How do you grip a surface where greasy side chains and charges sit side by side? That is the problem on Spore germination protein PE. The site combines a helix carrying arginines, alanine and leucine with neighbouring strands that offer charged groups and backbone hydrogen bonds. A binder has to cover the nonpolar parts without burying polar groups that have no partner.

The target sequence is: MSRRAFERLLIHRCSFIKKGVIIGKDSYNRNIYGDLPIHDVHCRFDTVRKKVVNTDKSVDIVEQNILFVLPSQHISDSMQVSNIKTPDGITIVSGVFDIEGKSPQYSRKRLHHFEFELKKVHTNG

The starting antibody Fv is: VH: QVQLQQSGPRLVRPSQTLSLTCAISGDSINNRYSFWSWIRQSPSRGLEWLGRTYYSMLFTNDYAVSVKSRITVNPDTSRNQFTLQLNSVTPEDTALYYCARISFEDFDLAFAYWGQGTLVTVSS VL: QSALTQPASVSGSPGQSITISCTGTSSDIGGDNLDSWYQQHPDKAPKVLLYDDSKRPSGVSSRFSGSKSGNTASLTISGLQAEDQADYHCSSFLSPSRTVFGGGTKLTVL

In silico complex, binder last:
Amino acid sequence: MSRRAFERLLIHRCSFIKKGVIIGKDSYNRNIYGDLPIHDVHCRFDTVRKKVVNTDKSVDIVEQNILFVLPSQHISDSMQVSNIKTPDGITIVSGVFDIEGKSPQYSRKRLHHFEFELKKVHTNG
Amino acid sequence: QVQLQQSGPRLVRPSQTLSLTCAISGDSINNRYSFWSWIRQSPSRGLEWLGRTYYSMLFTNDYAVSVKSRITVNPDTSRNQFTLQLNSVTPEDTALYYCARISFEDFDLAFAYWGQGTLVTVSS
Amino acid sequence: QSALTQPASVSGSPGQSITISCTGTSSDIGGDNLDSWYQQHPDKAPKVLLYDDSKRPSGVSSRFSGSKSGNTASLTISGLQAEDQADYHCSSFLSPSRTVFGGGTKLTVL
């Protein structure tokens, strides 16, 4: 699949959140720390179901959230992902996600895109 | 081998709704790597893309501006098919109607799979 | 009024090369937009000849080639054969919400 064709399949938008960055200075010239969002990142979000064979040989069905994105110098797997929506603003899935895995995908020995494994962040703990 | 089988009435009266069905075998309507389209052909306009449905987390339906006020494309996962509804038809909607599939795994964003075509006449 | 303009007809003799043009605006066919070409014999559905501007599916003859320069895509058929007599359509995939076609070209093999 060509990169141009792949870009046409990035039908969703999301936000990447860099936590704990310097966002300014106070009146005493001390750093103020906060979160830095990058909004409206072109992406594709899918949930896949996969079978997991446990040590007791029982089989569980688990859902894996995958985010497809183009490589960017401004996006890393140390960030969180949120605000996953259609281009016209319809929420696809709510919540904030950590990136648990990063799978670089290659075409003709060139980096083509990333697949990020997402895990939802639970707020009560 | 993916096959698209069309069905539906071949004669529709003006002001009524044109309704066609495209049944899919060899692929699933909710395949995240497939786009499912309706295209029509007439001597005066050639091939004209009307709309499509495609699935990623939810079905999205997109329509050509020229018919957007009158068209609905409905996916049906239980029957593995999708339908075209075109409301308030006039004789200018007389055309050969095709359903078509894009599979970007095979041919990127080209229409590589087509139904057999249905000639729909709008006339009283 | 197709978004893409093709000649209504072209003709050639067996063994010759012919070229069919497909022209539109920069937003409809220029830049990164993905072009495809289709062959259609009478009473048959279109068949993809070229995709992603110039790529050939398996089973399509190397006599068919494609190119794009500016806002014009071109289909070239070399070594013209009687079986090439058909209608030819260009298409551009602009976004999931928009695809456009040319008006079609009737090729006659003399």
């Amino acid at each position: 699949m060509s990169r141009r064709a792949f870009e046409r399949l990035l039908i969703h938008r999301c936000s990447f959140i860099k936590k704990g960055v310097i966002i300014g200075k106070d009146s005493y010239n001390r750093n103020i720390y906060g979160d830095l969002p990058i909004h409206d990142v072109h992406c594709r979000f899918d949930t896949v179901r996969k079978k997991v064979v446990n040590t007791d040989k029982s089989v569980d069905i688990v859902e894996q959230n995958i985010l497809f994105v183009l490589p960017s110098q401004h996006i890393s797997d140390s960030m969180q992902v949120s605000n996953i929506k259609t281009p016209d603003g319809i929420t696809i899935v709510s919540g904030v996600f950590d990136i648990e895995g990063k799978s670089p995908q290659y075409s003709r020995k060139r980096l083509h895109h990333f697949e990020f494994e997402l895990k939802k962040v639970h707020t009560n703990g | 081998q993916v096959q698209l089988q069309q069905s539906g009435p071949r004669l529709v009266r003006p002001s009524q709704t044109l309704s066609l069905t495209c049944a899919i075998s060899g692929d699933s309507i909710n395949n995240r790597y497939s786009f499912w389209s309706w295209i029509r052909q007439s001597p005066s306009r050639g091939l004209e893309w009307l709309g499509r449905t495609y699935y990623s987390m939810l079905f999205t339906n997109d329509y050509a501006v020229s018919v957007k006020s009158r068209i609905t494309v409905n996916p049906d996962t239980s029957r593995n098919q999708f339908t075209l509804q075109l409301n308030s038809v006039t004789p200018e909607d007389t055309a050969l109607y095709y359903c078509a599939r894009i599979s970007f795994e095979d041919f990127d964003l080209a229409f590589a799979y087509w139904g057999q075509g249905t000639l729909v006449t709008v006339s009283s | 009024q197709s978004a893409l303009t093709q000649p209504a007809s072209v003709s050639g003799s067996p063994g010759q090369s012919i070229t069919i043009s497909c022209t539109g605006t920069s937003s409809d066919i220029g830049g990164d937009n993905l072009d495809s070409w289709y062959q259609q014999h009478p009473d048959k559905a279109p068949k993809v000849l070229l995709y992603d501007d110039s790529k050939r599916p398996s089973g399509v003859s190397s006599r068919f080639s494609g190119s794009k320069s500016g806002n014009t895509a071109s289909l070239t058929i070399s070594g013209l054969q009687a079986e090439d007599q058909a209608d030819y359509h260009c298409s551009s995939f602009l976004s999931p919400s928009r695809t456009v076609f040319g008006g079609g070209t009737k090729l006659t093999v003399l």

All structures here are modelled, and every effect on binding is computed from them rather than measured. Binder residues are labelled heavy or light, and numbering runs sequentially along each chain. Each step is made on the baseline, meaning the best design so far.

Step 1, heavy Y33F, is predicted to be helpful. The tyrosine, in CDR-H1, only grazes target F68, and the phenylalanine has no consistent target contact, so the contacts don't explain the gain. Shedding a hydroxyl may make the ring easier to bury or alter how the loop sits. The substitution joins the baseline.

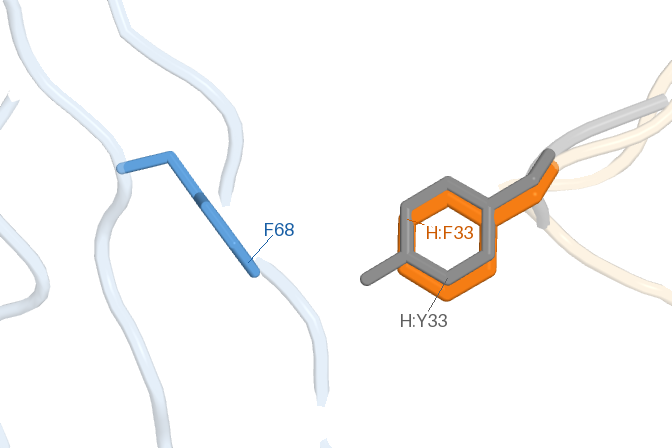
Heavy Y33F near target F68, with the old side chain in gray, the new one in orange and the target in blue. These views use one predicted model apiece and draw its polar contacts as dashes; a bond that most other predictions lack is treated as absent in the text.

In step 2, light D32K, computed binding goes down sharply. The aspartate in CDR-L1 hydrogen bonds through its backbone to target R8, while the lysine variant cannot be placed reliably on the target. Lysine has the same backbone, so charge is the likelier cause: a negative group turns positive near target R4 and R8. The aspartate stays.

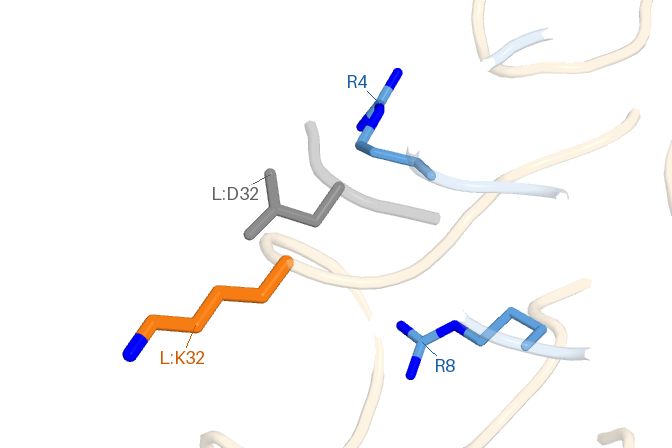
Light D32K with target R4 and R8.

Step 3 is light F93L, and predicted affinity is much lower. The CDR-L3 phenylalanine rests against target R8, and with leucine there is no dependable binding arrangement to inspect. An aromatic face suits arginine, and in this baseline the smaller side chain may support the contact or the loop less well. The baseline is unchanged.

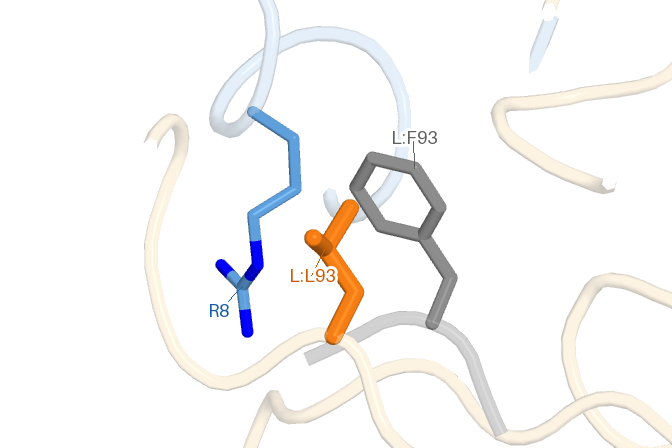
Light F93L beside target R8.

Step 4 combines the reversion heavy F33Y with heavy S56G and light T99V, and is predicted to be very harmful. Neither heavy F33 nor light T99 touches the target consistently, but heavy S56 in CDR-H2 hydrogen bonds to target D46 and the backbone of target F45. Glycine removes that hydroxyl and adds flexibility, which could explain why the variant finds no settled position. However, the set also undoes step 1, so the blame cannot be assigned. None of it is kept.

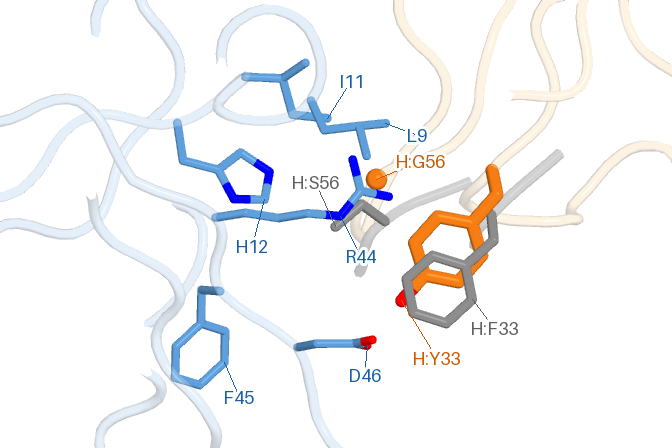
Heavy S56G and F33Y with target L9, I11, H12, R44, F45 and D46.

Step 5 brings light G31D, L94P and S97G, which together are predicted to be harmless, with no real gain. Light G31 only brushes target R4, whereas the aspartate makes a backbone hydrogen bond to it. Light P94 loses the leucine's backbone bond to target R8, but light F93 gains one, and light P96 now leans on that arginine. Light position 97 has no lasting contact either way. The gains and losses seem to cancel, and the baseline stands.

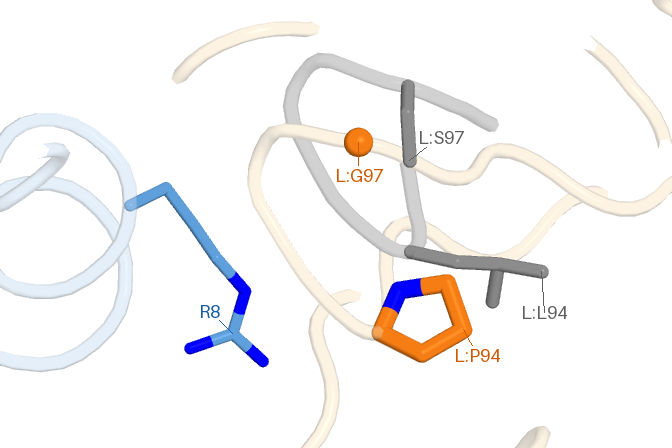
Light L94P and S97G with target R8.

Step 6, light L94P alone, is predicted to diminish binding. The same exchange occurs in CDR-L3: the backbone bond to target R8 passes from light position 94 to light F93, and light P96 adds packing. Apparently this trade does not pay for itself here, which suggests that the companion substitutions offset its cost in step 5. The baseline keeps its leucine.

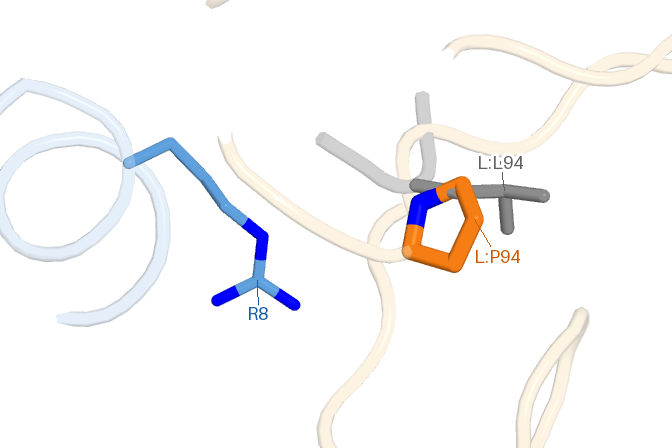
Light L94P next to target R8.

With step 7, heavy F104M, predicted affinity is lower. The CDR-H3 phenylalanine lies against target M1 and L9, while the methionine variant's placement is uncertain. Both side chains are hydrophobic, so this patch probably prefers the breadth and rigidity of a ring to a flexible chain. Phenylalanine is retained.

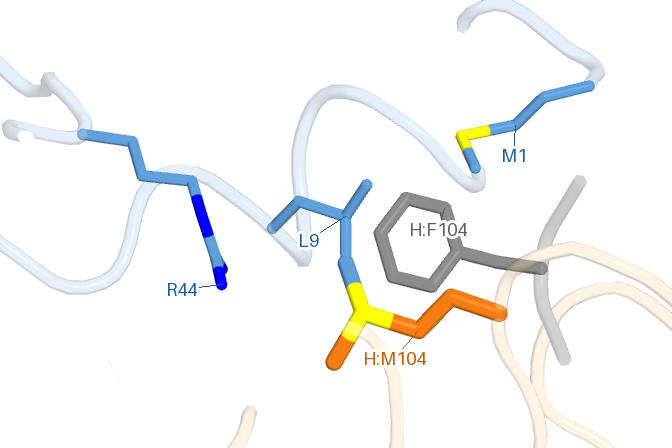
Heavy F104M with target M1, L9 and R44.

Step 8 tries light G31D by itself, and computed binding goes down steeply. The CDR-L1 glycine has only marginal contact with target R4, and the variant yields no trustworthy complex. Glycine may allow a loop shape that aspartate strains. Yet the same substitution is tolerated in step 5, so any such penalty must depend on the residues around it. It is dropped.

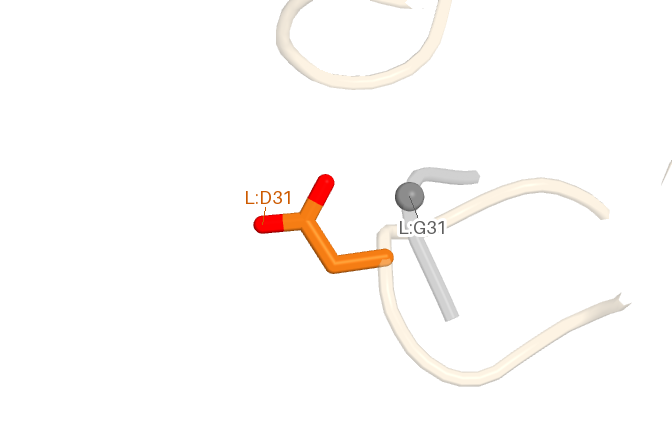
Light G31D, with no target residue near enough to draw.

Step 9, heavy M57K with light D35V and K55N, is predicted to diminish binding greatly. Heavy M57 in CDR-H2 nestles against target F45, D46, T47 and I92. Light D35 has no regular target contact, and light K55 sits near the like charge of target R108. The variant's contacts cannot be read with confidence. Putting a charge into the methionine's partly greasy seat plausibly outweighs any relief of repulsion, though no substitution is isolated. All three are discarded.

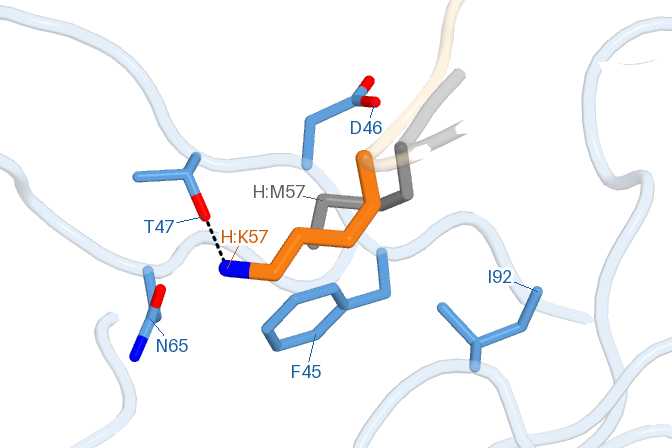
Heavy M57K among target F45, D46, T47, N65 and I92.

Step 10, heavy D106E, leaves predicted affinity about the same. Neither acid at this CDR-H3 position engages the target steadily, so an extra methylene with the same charge presumably has little to disturb. The aspartate remains in the baseline.

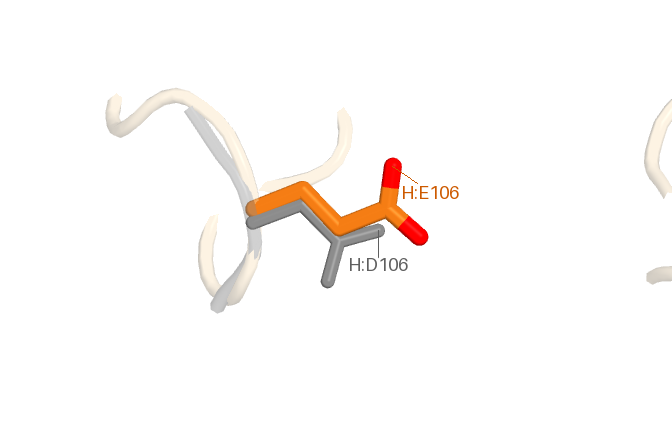
Heavy D106E, with no target residue within drawing range.

Step 11 groups heavy Y54T, heavy D108G and light L94P, and is predicted to boost binding. Oddly, each position gives something up. Heavy Y54 packs against target I11, which threonine hardly reaches. Heavy D108 contacts target M1 and A5 and hydrogen bonds to target S2, whereas glycine just skims A5. Light position 94 again loses its backbone bond to target R8.

The gains appear elsewhere. Heavy F33 now packs against target L9, and the backbones of heavy Y55 and S56 bond to target R44 and H12, respectively. Meanwhile heavy L58 leaves target I92, and light D32 and N33 lose backbone bonds to target R8 and R4. One reading is that smaller side chains let the heavy chain settle closer to the strands, but the credit belongs to the set. All three enter the baseline.

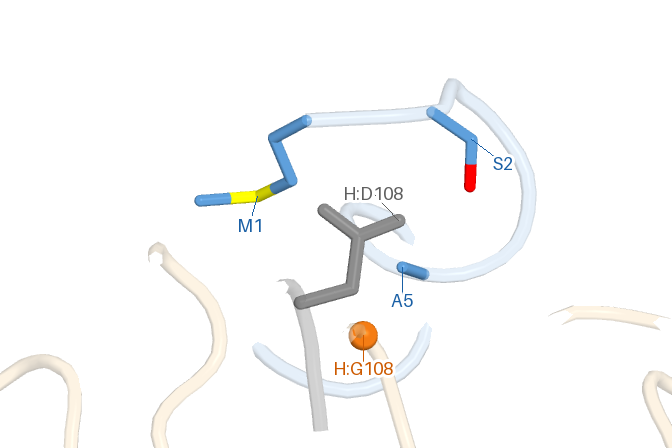
Heavy D108G with target M1, S2 and A5.

For step 12, heavy S56K, F104L and L109Y, predicted affinity is far lower. In the baseline, heavy S56 bonds with target H12, R44, F45 and D46. Heavy F104 covers target M1, A5, R8 and L9, and heavy L109 sits against target A5 and R8. No convincing complex emerges for the variant. Lysine could crowd the serine's polar niche, leucine could underfill the ring's space, and tyrosine could be too bulky against the helix. These effects cannot be separated, and the set is rejected.

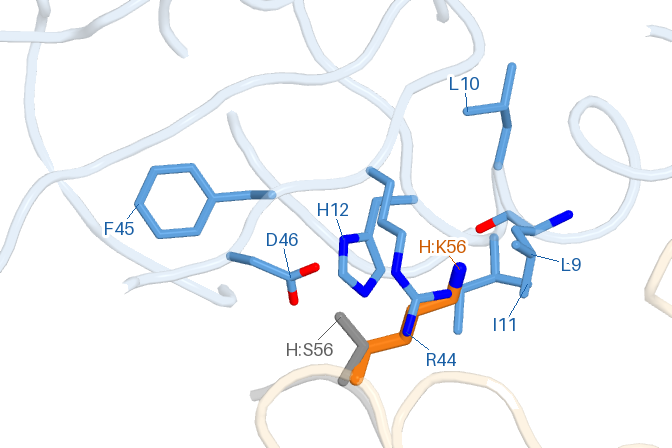
Heavy S56K, overlaid on the earlier design's pose, with target L9, L10, I11, H12, R44, F45 and D46.

Step 13 makes heavy R32Y, heavy F35D and light P96H, and is predicted to be strongly harmful. Heavy R32 forms a salt bridge with target D46 and a backbone bond to target R44. Heavy F35 lightly touches target R8, L9 and I11, and light P96 rests on target R8. The variant has no well-defined binding mode. Possible causes are the lost salt bridge, an acid beside hydrophobic residues and a loosened CDR-L3. The baseline holds.

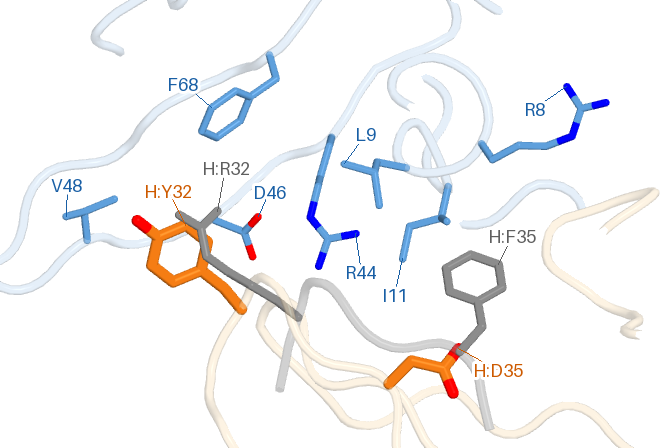
Heavy R32Y and F35D with target R8, L9, I11, R44, D46, V48 and F68.

Step 14 returns to light F93L, and computed binding goes up. In this baseline the phenylalanine contributes a backbone hydrogen bond to target R8, without its original packing. Leucine keeps the bond and also packs against the arginine. Only the step 11 substitutions distinguish this from step 3, so they evidently change what fits here, perhaps through the adjacent light P94. The leucine is carried forward.

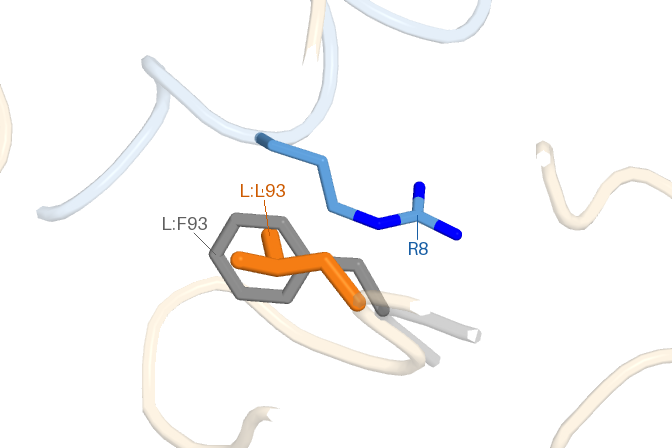
Light F93L shown with target R8.

That gives the best design overall, carrying heavy Y33F, Y54T and D108G plus light F93L and L94P. Its predicted affinity is much higher than that of the starting Fv, with moderate confidence in the modelled interface.

Its sequence is: VH: QVQLQQSGPRLVRPSQTLSLTCAISGDSINNRFSFWSWIRQSPSRGLEWLGRTTYSMLFTNDYAVSVKSRITVNPDTSRNQFTLQLNSVTPEDTALYYCARISFEDFGLAFAYWGQGTLVTVSS VL: QSALTQPASVSGSPGQSITISCTGTSSDIGGDNLDSWYQQHPDKAPKVLLYDDSKRPSGVSSRFSGSKSGNTASLTISGLQAEDQADYHCSSLPSPSRTVFGGGTKLTVL

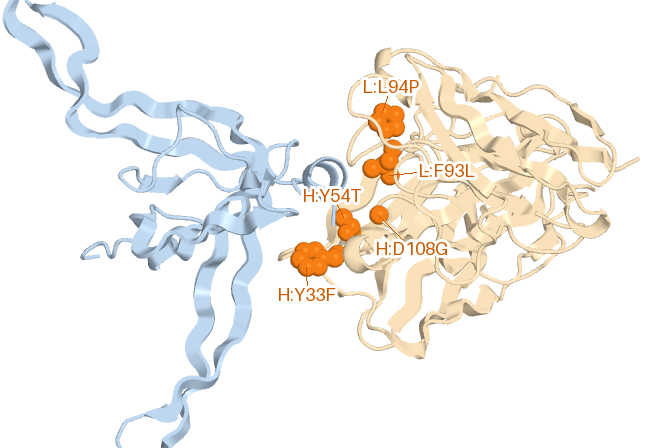
The whole final complex, with the target in pale blue, the binder in pale orange and side chains that differ from the start as orange spheres.

So what does this target want? On the helix, the predictions favor nonpolar cover: an aromatic ring at heavy 104, leucines at heavy 109 and light 34, and heavy F33 against target L9. Target R8 is a hub, held by hydrogen bonds from light N33 and the backbones of light L93 and P94, with packing from light L93 and P96. On the strands, they favor a positive heavy R32 opposite target D46, a small hydrogen-bonding heavy S56 and a hydrophobic heavy M57, although those three are only varied within combinations.

The predictions argue against a positive charge at light 32, giving up the ring at heavy 104 and, less certainly, lysine at heavy 56 or 57 or an acid at heavy 35. They favor small residues at heavy 54 and 108 together with proline at light 94, and leucine at light 93 only once that set is present. Avoid treating these as independent parts, since light L94P and F93L each lower predicted affinity without the others.